# Engineering an antibody Fv against a HigA antidote protein

The target was an addiction module antidote protein of the HigA family, from Alphaproteobacteria. The site spanned several helices and their adjoining loops, a largely polar surface rich in arginine.

Target sequence: MTHPGIMVREQCIAKNGLTVTEAARILCVDRQTLSNLLNARSGMSPEMAVRLEKVFGTPARDWMQRQLDYEYAQVMKRAKKIKVEPFAPPGQAQQGRGNA

Starting Fv: VH: EVQLLESGGGLVQPGGSLRLSCAASGFTLSEHEMSWVRQAPGKGLEWVSSIDRNRGSGYYADSVKGRFTISRDNSKNTLYLQMNSLRAEDTAVYYCARDEELPDDYDLVMDVWGQGTTVTVSS VL: QAVLTQPASLSASPGASASLTCTLRSGINVSDYSIYWYQQKPGSPPQYLLRYYSEAFKQQGSGVPSRFSGSKDASANAGILLISGLQSEDEADYYCMIEHTGIDVFGGGTKLTVL

Residues are numbered sequentially along each chain, not by an antibody scheme, and binder residues are marked VH or VL. Nothing was measured experimentally: all structures and binding effects were computed predictions.

In the starting model, CDR-H2 faced target Gly17, Thr19, Thr21, Glu22 and Arg25, while CDR-H3 reached target Arg9, Arg31, Ser35, Asn39 and Arg41. The VL loops met the target between Asp30 and Arg41. Each variant was built from, and compared with, the best design so far, called the parent.

## 1. VL Y53E

Variant VL Y53E had lower predicted affinity than the parent. VL Tyr53, in CDR-L2, had rested against target Arg41, and the glutamate variant could not be placed reliably. A carboxylate might be expected to pair with arginine, but the result suggested that opposite charge was no substitute for the ring's packing surface.

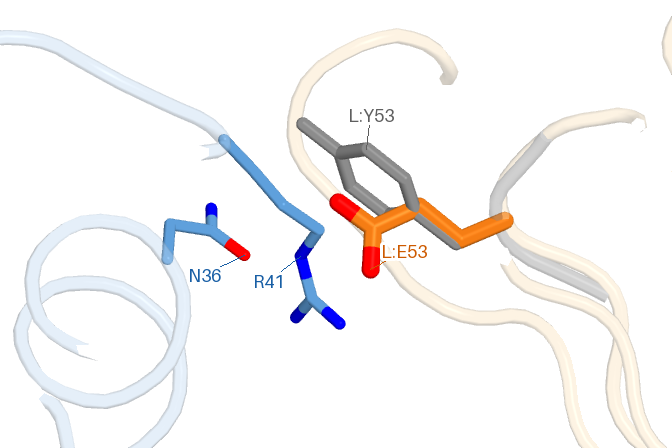
VL Y53E laid onto the parent's pose, with the old side chain in gray, the new one in orange and target Asn36 and Arg41 in blue. Dashes in these pictures mark polar contacts in a single prediction; the text goes by what most predictions agree on, which may be fewer bonds.

## 2. VH N54G, VH E101D and VL A56K

Together, VH N54G, VH E101D and VL A56K pushed predicted binding downward. VH Asn54 in CDR-H2 had hydrogen-bonded to the backbone of target Gly17, whereas VH Glu101 had only grazed target Val20 and Arg31, and VL Ala56 had made no consistent contact. The variant's binding position was uncertain. Losing the asparagine amide was a plausible cause, although the three effects could not be separated.

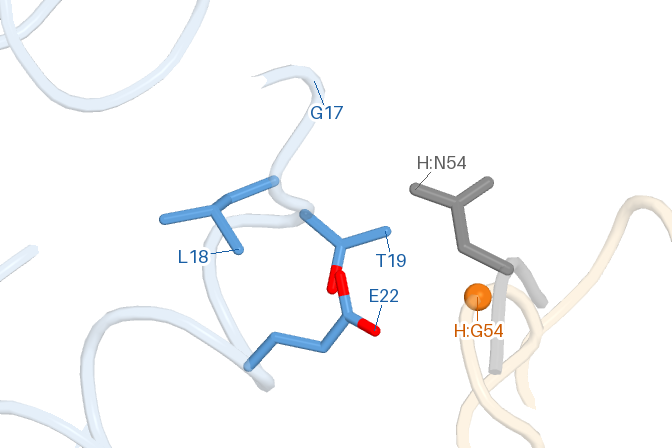
VH N54G beside target Gly17, Leu18, Thr19 and Glu22.

## 3. VH R55K

Under the VH R55K change, interaction with the target was predicted to be disfavoured. VH Arg55 in CDR-H2 had hydrogen-bonded through its backbone to target Glu22, and the lysine variant gave no dependable model. Because lysine retains both the backbone and the positive charge, that contact did not explain the loss.

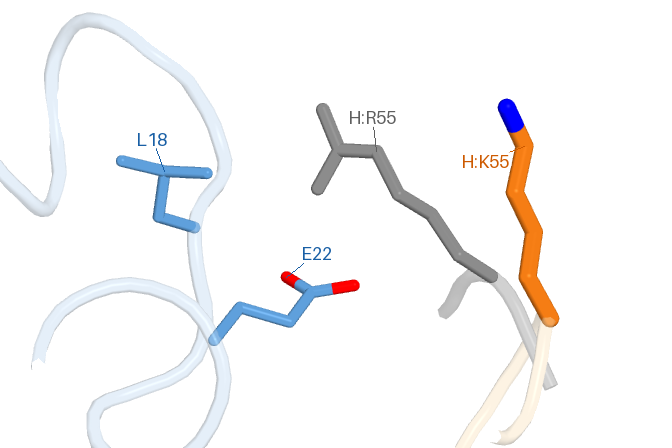
VH R55K with target Leu18 and Glu22.

## 4. VL Y53W

When VL Y53W was introduced into the parent, modelled binding was weakened. The packing of VL Tyr53 against target Arg41 gave way to an ill-defined complex. Tryptophan is aromatic but bulkier and lacks the hydroxyl, so aromatic character alone appeared insufficient here.

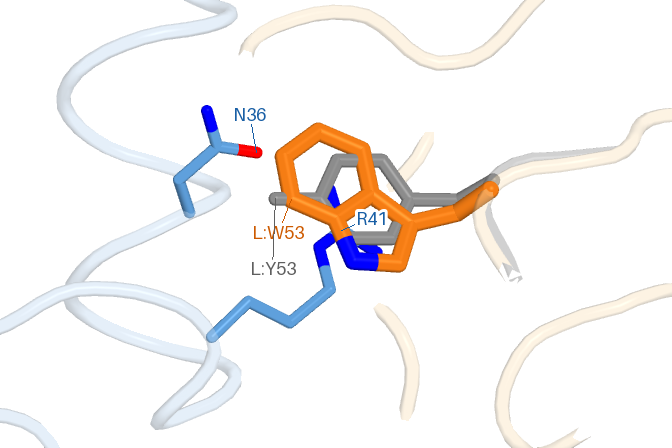
VL Y53W near target Asn36 and Arg41.

## 5. VH E33T, R55F and D105I

Carrying VH E33T, R55F and D105I, the modelled complex appeared less stable than the parent's. VH Glu33 in CDR-H1 had packed against and hydrogen-bonded to target Thr21, VH Arg55 had made its backbone bond to target Glu22, and VH Asp105 had brushed target Asn39. No new contacts could be assigned with confidence. Trading three charges for less polar side chains may have suited this polar site poorly.

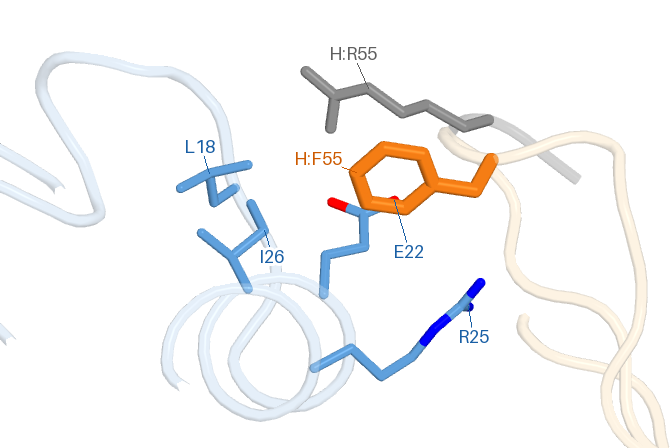
VH R55F with target Leu18, Glu22, Arg25 and Ile26.

## 6. VL S34E

Computed affinity for variant VL S34E was lower than for the parent. VL Ser34 in CDR-L1 had formed a backbone hydrogen bond to target Gln32, and the variant found no convincing orientation. A longer, charged side chain may have been difficult to accommodate, although the backbone contact itself offered no explanation.

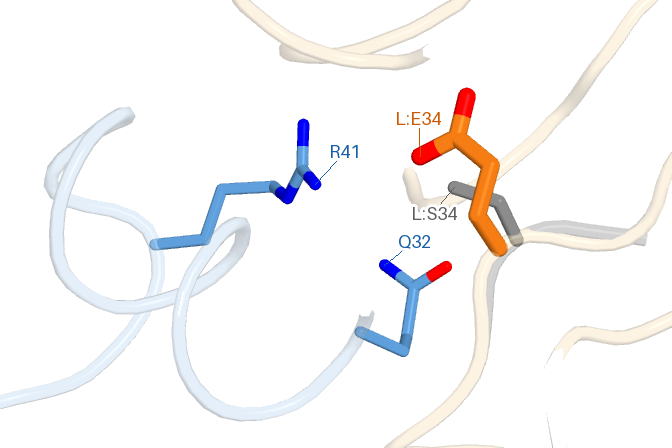
VL S34E beside target Gln32 and Arg41.

## 7. VL Y53L

The VL Y53L change moved predicted binding downward. Leucine offered a hydrophobic surface in place of the ring that had lain against target Arg41, but yielded no trustworthy complex. With glutamate, tryptophan and leucine all disfavoured, the position seemed to prefer tyrosine's combination of flat shape, size and polarity. The starting design remained the parent.

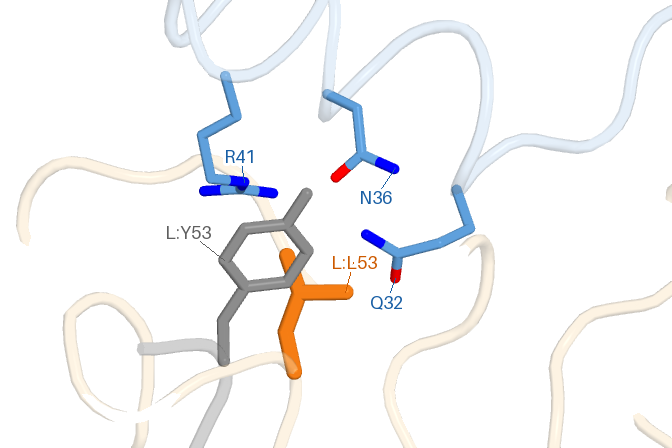
VL Y53L with target Gln32, Asn36 and Arg41.

## 8. VL D104Y

With VL D104Y, interaction with the target was predicted to be favoured. Neither aspartate nor tyrosine at this CDR-L3 position touched the target consistently, so direct contacts did not account for the gain. An indirect effect on the shape of the loop was one possibility. This variant became the parent.

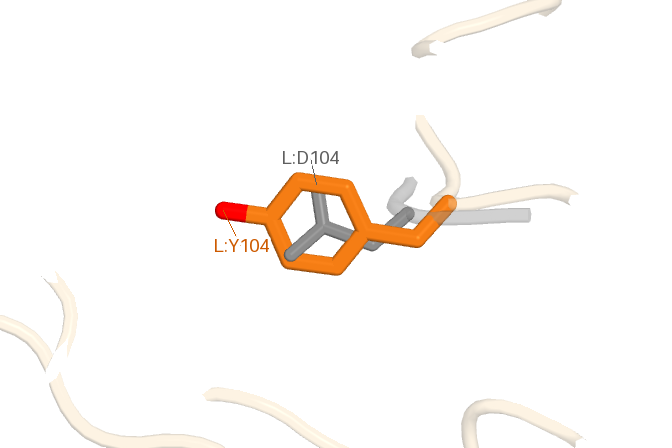
VL D104Y, with no target residue close enough to be drawn.

## 9. VH R53L

When VH R53L was introduced into the new parent, predicted binding was greatly weakened. VH Arg53 in CDR-H2 had packed against target Thr19, and the leucine variant could not be positioned with confidence. A packing contact does not necessarily call for a hydrophobic residue, and arginine's reach or polar tip may have mattered here.

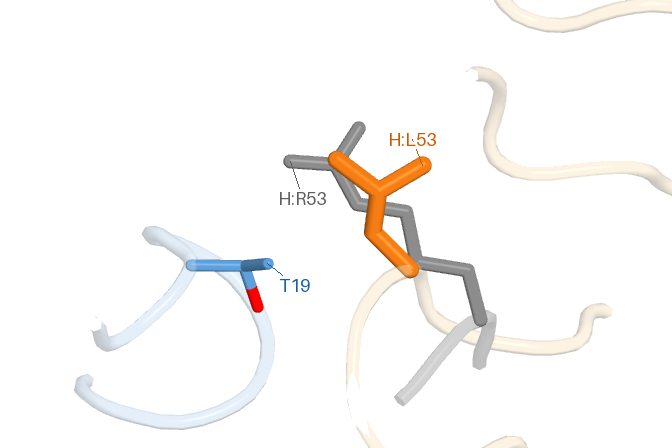
VH R53L next to target Thr19.

## 10. VH R53S, VH D105L and VL Y33S

Carrying VH R53S, VH D105L and VL Y33S, the computed complex appeared far less stable than the parent's. VH Arg53 had lain against target Thr19 and VL Tyr33 against target Gln32, while VH Asp105 had scarcely reached target Asn39. The new interface was unresolved. The two small serines probably sacrificed packing, and the result was consistent with a preference for VH Arg53, although no single change could be blamed.

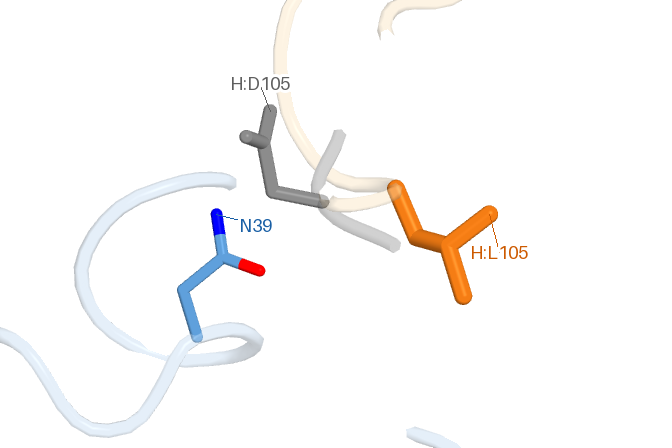
VH D105L laid onto the parent's pose, near target Asn39.

## 11. VH D52E, VH S57V and VL S34N

The variant combining VH D52E, VH S57V and VL S34N had higher predicted affinity than the parent. In the parent's CDR-H2, VH Asp52 had only skimmed target Thr21, and VH Ser57 target Arg25. The longer VH Glu52 packed against target Thr21 and Glu22 and formed a salt bridge with target Arg25, while VH Val57 packed against that same arginine. Arginine invites both treatments, having a charged tip on a hydrocarbon stem.

There were also costs. VH Glu52 lay near the like charge of target Glu22. VL Asn34 touched target Gln32 and Arg41 only lightly, without serine's backbone bond. Elsewhere, VH Tyr59 lost its packing with target Arg25, VH Tyr106 its hydrogen bond to target Arg9, and VL Thr101 its backbone bond to target Asp30. The new CDR-H2 contacts plausibly outweighed these losses, but no change was tested alone. All three were carried forward.

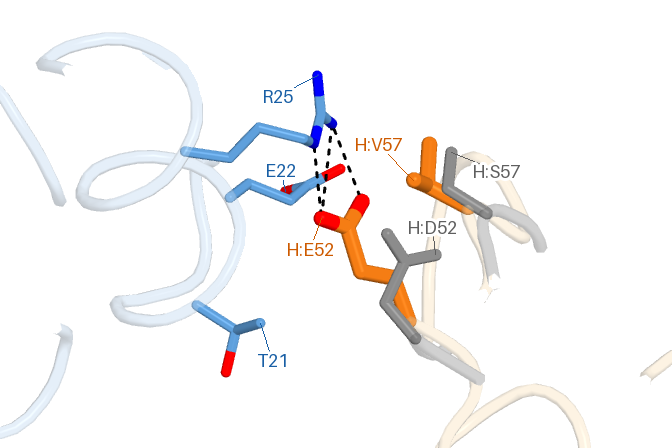
VH D52E and S57V with target Thr21, Glu22 and Arg25.

## 12. VH N54D, D105S and D107S

In combination, VH N54D, D105S and D107S drove predicted binding sharply downward. In this parent, VH Asn54 had packed against and hydrogen-bonded to target Glu22. In CDR-H3, VH Asp107 had hydrogen-bonded to target Ser35 and formed a salt bridge with target Arg41, while VH Asp105 made only marginal contact. No reliable arrangement emerged for the variant. Placing an acid beside target Glu22 and removing one from target Arg41 were both likely penalties.

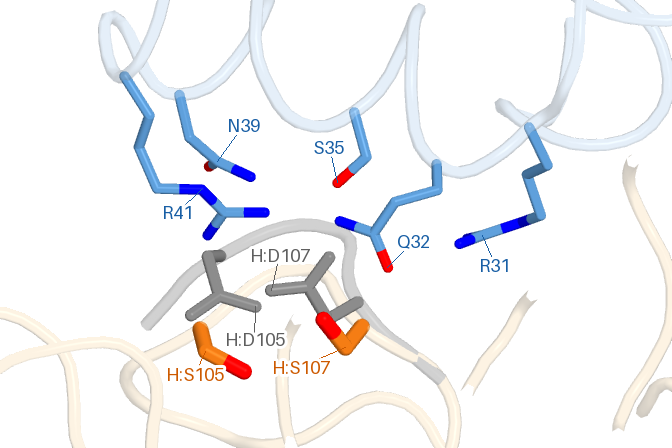
VH D107S and D105S laid onto the parent's pose, with target Arg31, Gln32, Ser35, Asn39 and Arg41.

## 13. VL E99R

Under the VL E99R change, the modelled interaction was strongly disfavoured. VL Glu99 in CDR-L3 had packed against target Arg31 and formed a salt bridge with it. VL Arg99 still packed there, but set two positive charges side by side. Since packing survived, the switch from attraction to repulsion was the most likely cause.

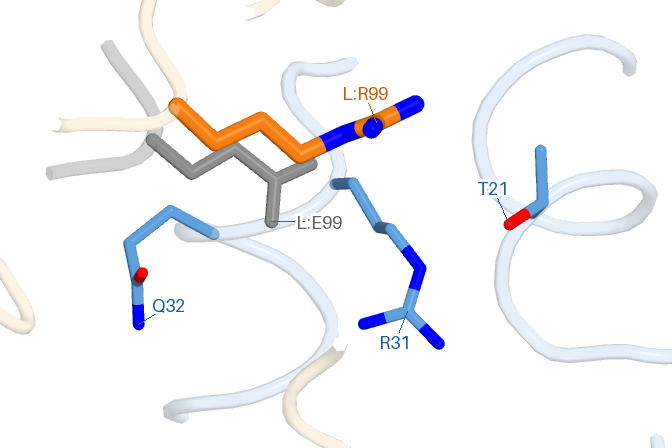
VL E99R with target Thr21, Arg31 and Gln32.

## 14. VH R55H, VH Y59K and VL N34I

When VH R55H, VH Y59K and VL N34I entered the parent, computed binding was greatly weakened. The salt bridge that VH Arg55 by now made with target Glu22 became a hydrogen bond from histidine, which is usually neutral. VH Tyr59 had rested on target Thr21, whereas lysine made no lasting contact.

VL Ile34 gained packing against target Gln32 and Arg41, and VL Arg51 was no longer near the like charge of the latter. However, VL Asp32 lost its backbone bond to target Asn36, and VL Phe57 its packing with target Asn39. The gains apparently could not offset losses spread over both chains.

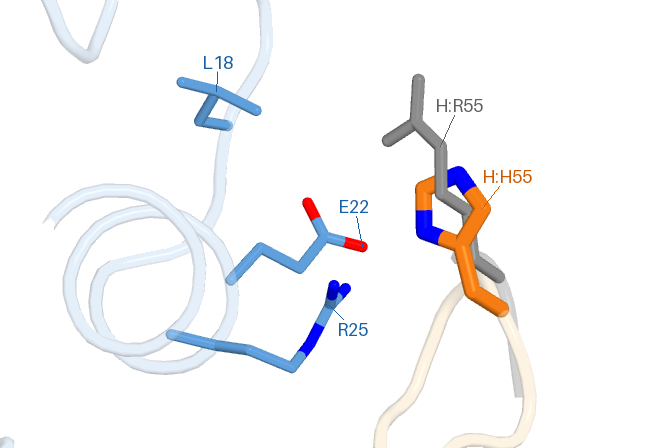
VH R55H beside target Leu18, Glu22 and Arg25.

## 15. VH N54G, VH V57S and VL F57Y

Carrying VH N54G, VH V57S and VL F57Y, the predicted complex appeared much less stable than the parent's. The VH changes removed the amide that had bonded to target Glu22 and the valine that had covered target Arg25. The VL change added a hydroxyl to a CDR-L2 ring that had packed against target Asn39 and Arg41. The variant's placement was uncertain. Both variants containing VH Gly54 had now fared worse, which hinted at the asparagine's value without isolating it.

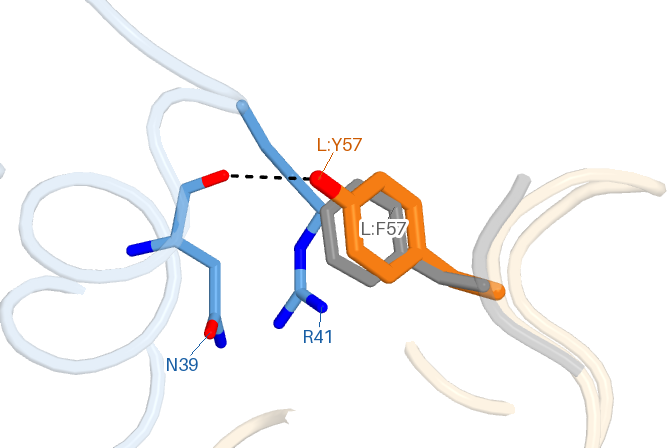
VL F57Y near target Asn39 and Arg41.

## 16. VH D107S, VL D32W and VL Y33H

The variant with VH D107S, VL D32W and VL Y33H had far lower predicted affinity than the parent. VH Asp107 had engaged target Ser35 and Arg41. In CDR-L1, VL Asp32 had made a backbone bond to target Asn36, and VL Tyr33 had lightly touched target Gln32. No credible binding geometry was obtained. Loss of the salt bridge to target Arg41 was a suspect, as in variant 12, but the bulky tryptophan or the histidine could also have contributed.

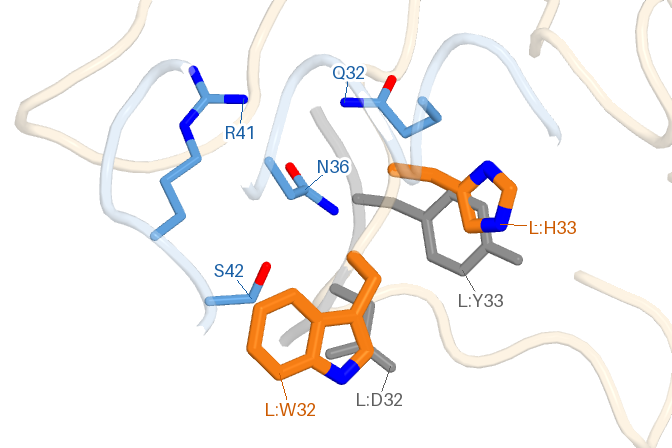
VL D32W and Y33H with target Gln32, Asn36, Arg41 and Ser42.

## 17. VL E99D

The VL E99D change pushed predicted binding upward. VL Asp99, one methylene shorter than glutamate, kept both the packing and the salt bridge with target Arg31. VH Tyr59 gained a hydrogen bond to that arginine, VH Tyr106 gained a backbone bond to target Ser35, and VL Thr101 recovered its backbone bond to target Asp30. In exchange, VH Arg55 lost its salt bridge with target Glu22, and VH Tyr106 its backbone bond to target Arg31.

Read alongside VL E99R, the result suggested that this position needed negative charge, and that the shorter acid let the surrounding loops settle more favourably. The change was retained.

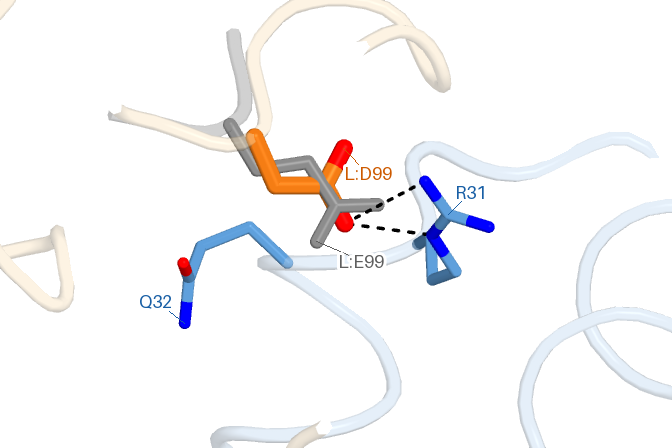
VL E99D with target Arg31 and Gln32.

## The resulting design and what the predictions favoured

Variant 17 was the best design overall, carrying VH D52E and S57V together with VL S34N, E99D and D104Y. Its predicted binding was far better than that of the starting Fv, and its interface was modelled with confidence.

Final Fv: VH: EVQLLESGGGLVQPGGSLRLSCAASGFTLSEHEMSWVRQAPGKGLEWVSSIERNRGVGYYADSVKGRFTISRDNSKNTLYLQMNSLRAEDTAVYYCARDEELPDDYDLVMDVWGQGTTVTVSS VL: QAVLTQPASLSASPGASASLTCTLRSGINVSDYNIYWYQQKPGSPPQYLLRYYSEAFKQQGSGVPSRFSGSKDASANAGILLISGLQSEDEADYYCMIDHTGIYVFGGGTKLTVL

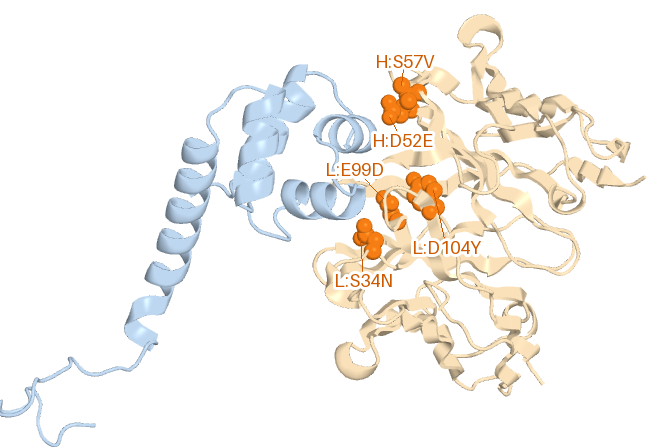
The whole final complex, with the target in pale blue, the binder in pale orange and side chains that differ from the start as orange spheres.

The predictions favoured a binder that met three target arginines with both an acid and a packing partner. Target Arg31 formed salt bridges with VL Asp99 and VH Glu33, and in the final model VL Tyr104 also lay against it. Target Arg25 was served by VH Glu52 and Val57, which had been introduced together with VL Asn34. Target Arg41 paired with VH Asp107 and packed against VL Tyr53 and Phe57.

Around these centres, the favoured design used VH Asn54 to hydrogen-bond to target Gly17 and Glu22, and VH Tyr59 to contact target Thr21 and Arg31. Single changes gave the clearest support for aspartate at VL 99, tyrosine at VL 53 and 104, and arginine at VH 53 and 55.

The predictions argued against positive charge at VL 99, glutamate at VL 34, and replacing VL Tyr53 or VH Arg53 merely to add hydrophobic surface. Less directly, through combined changes, they also discouraged removing the amide of VH Asn54 or the carboxylate of VH Asp107.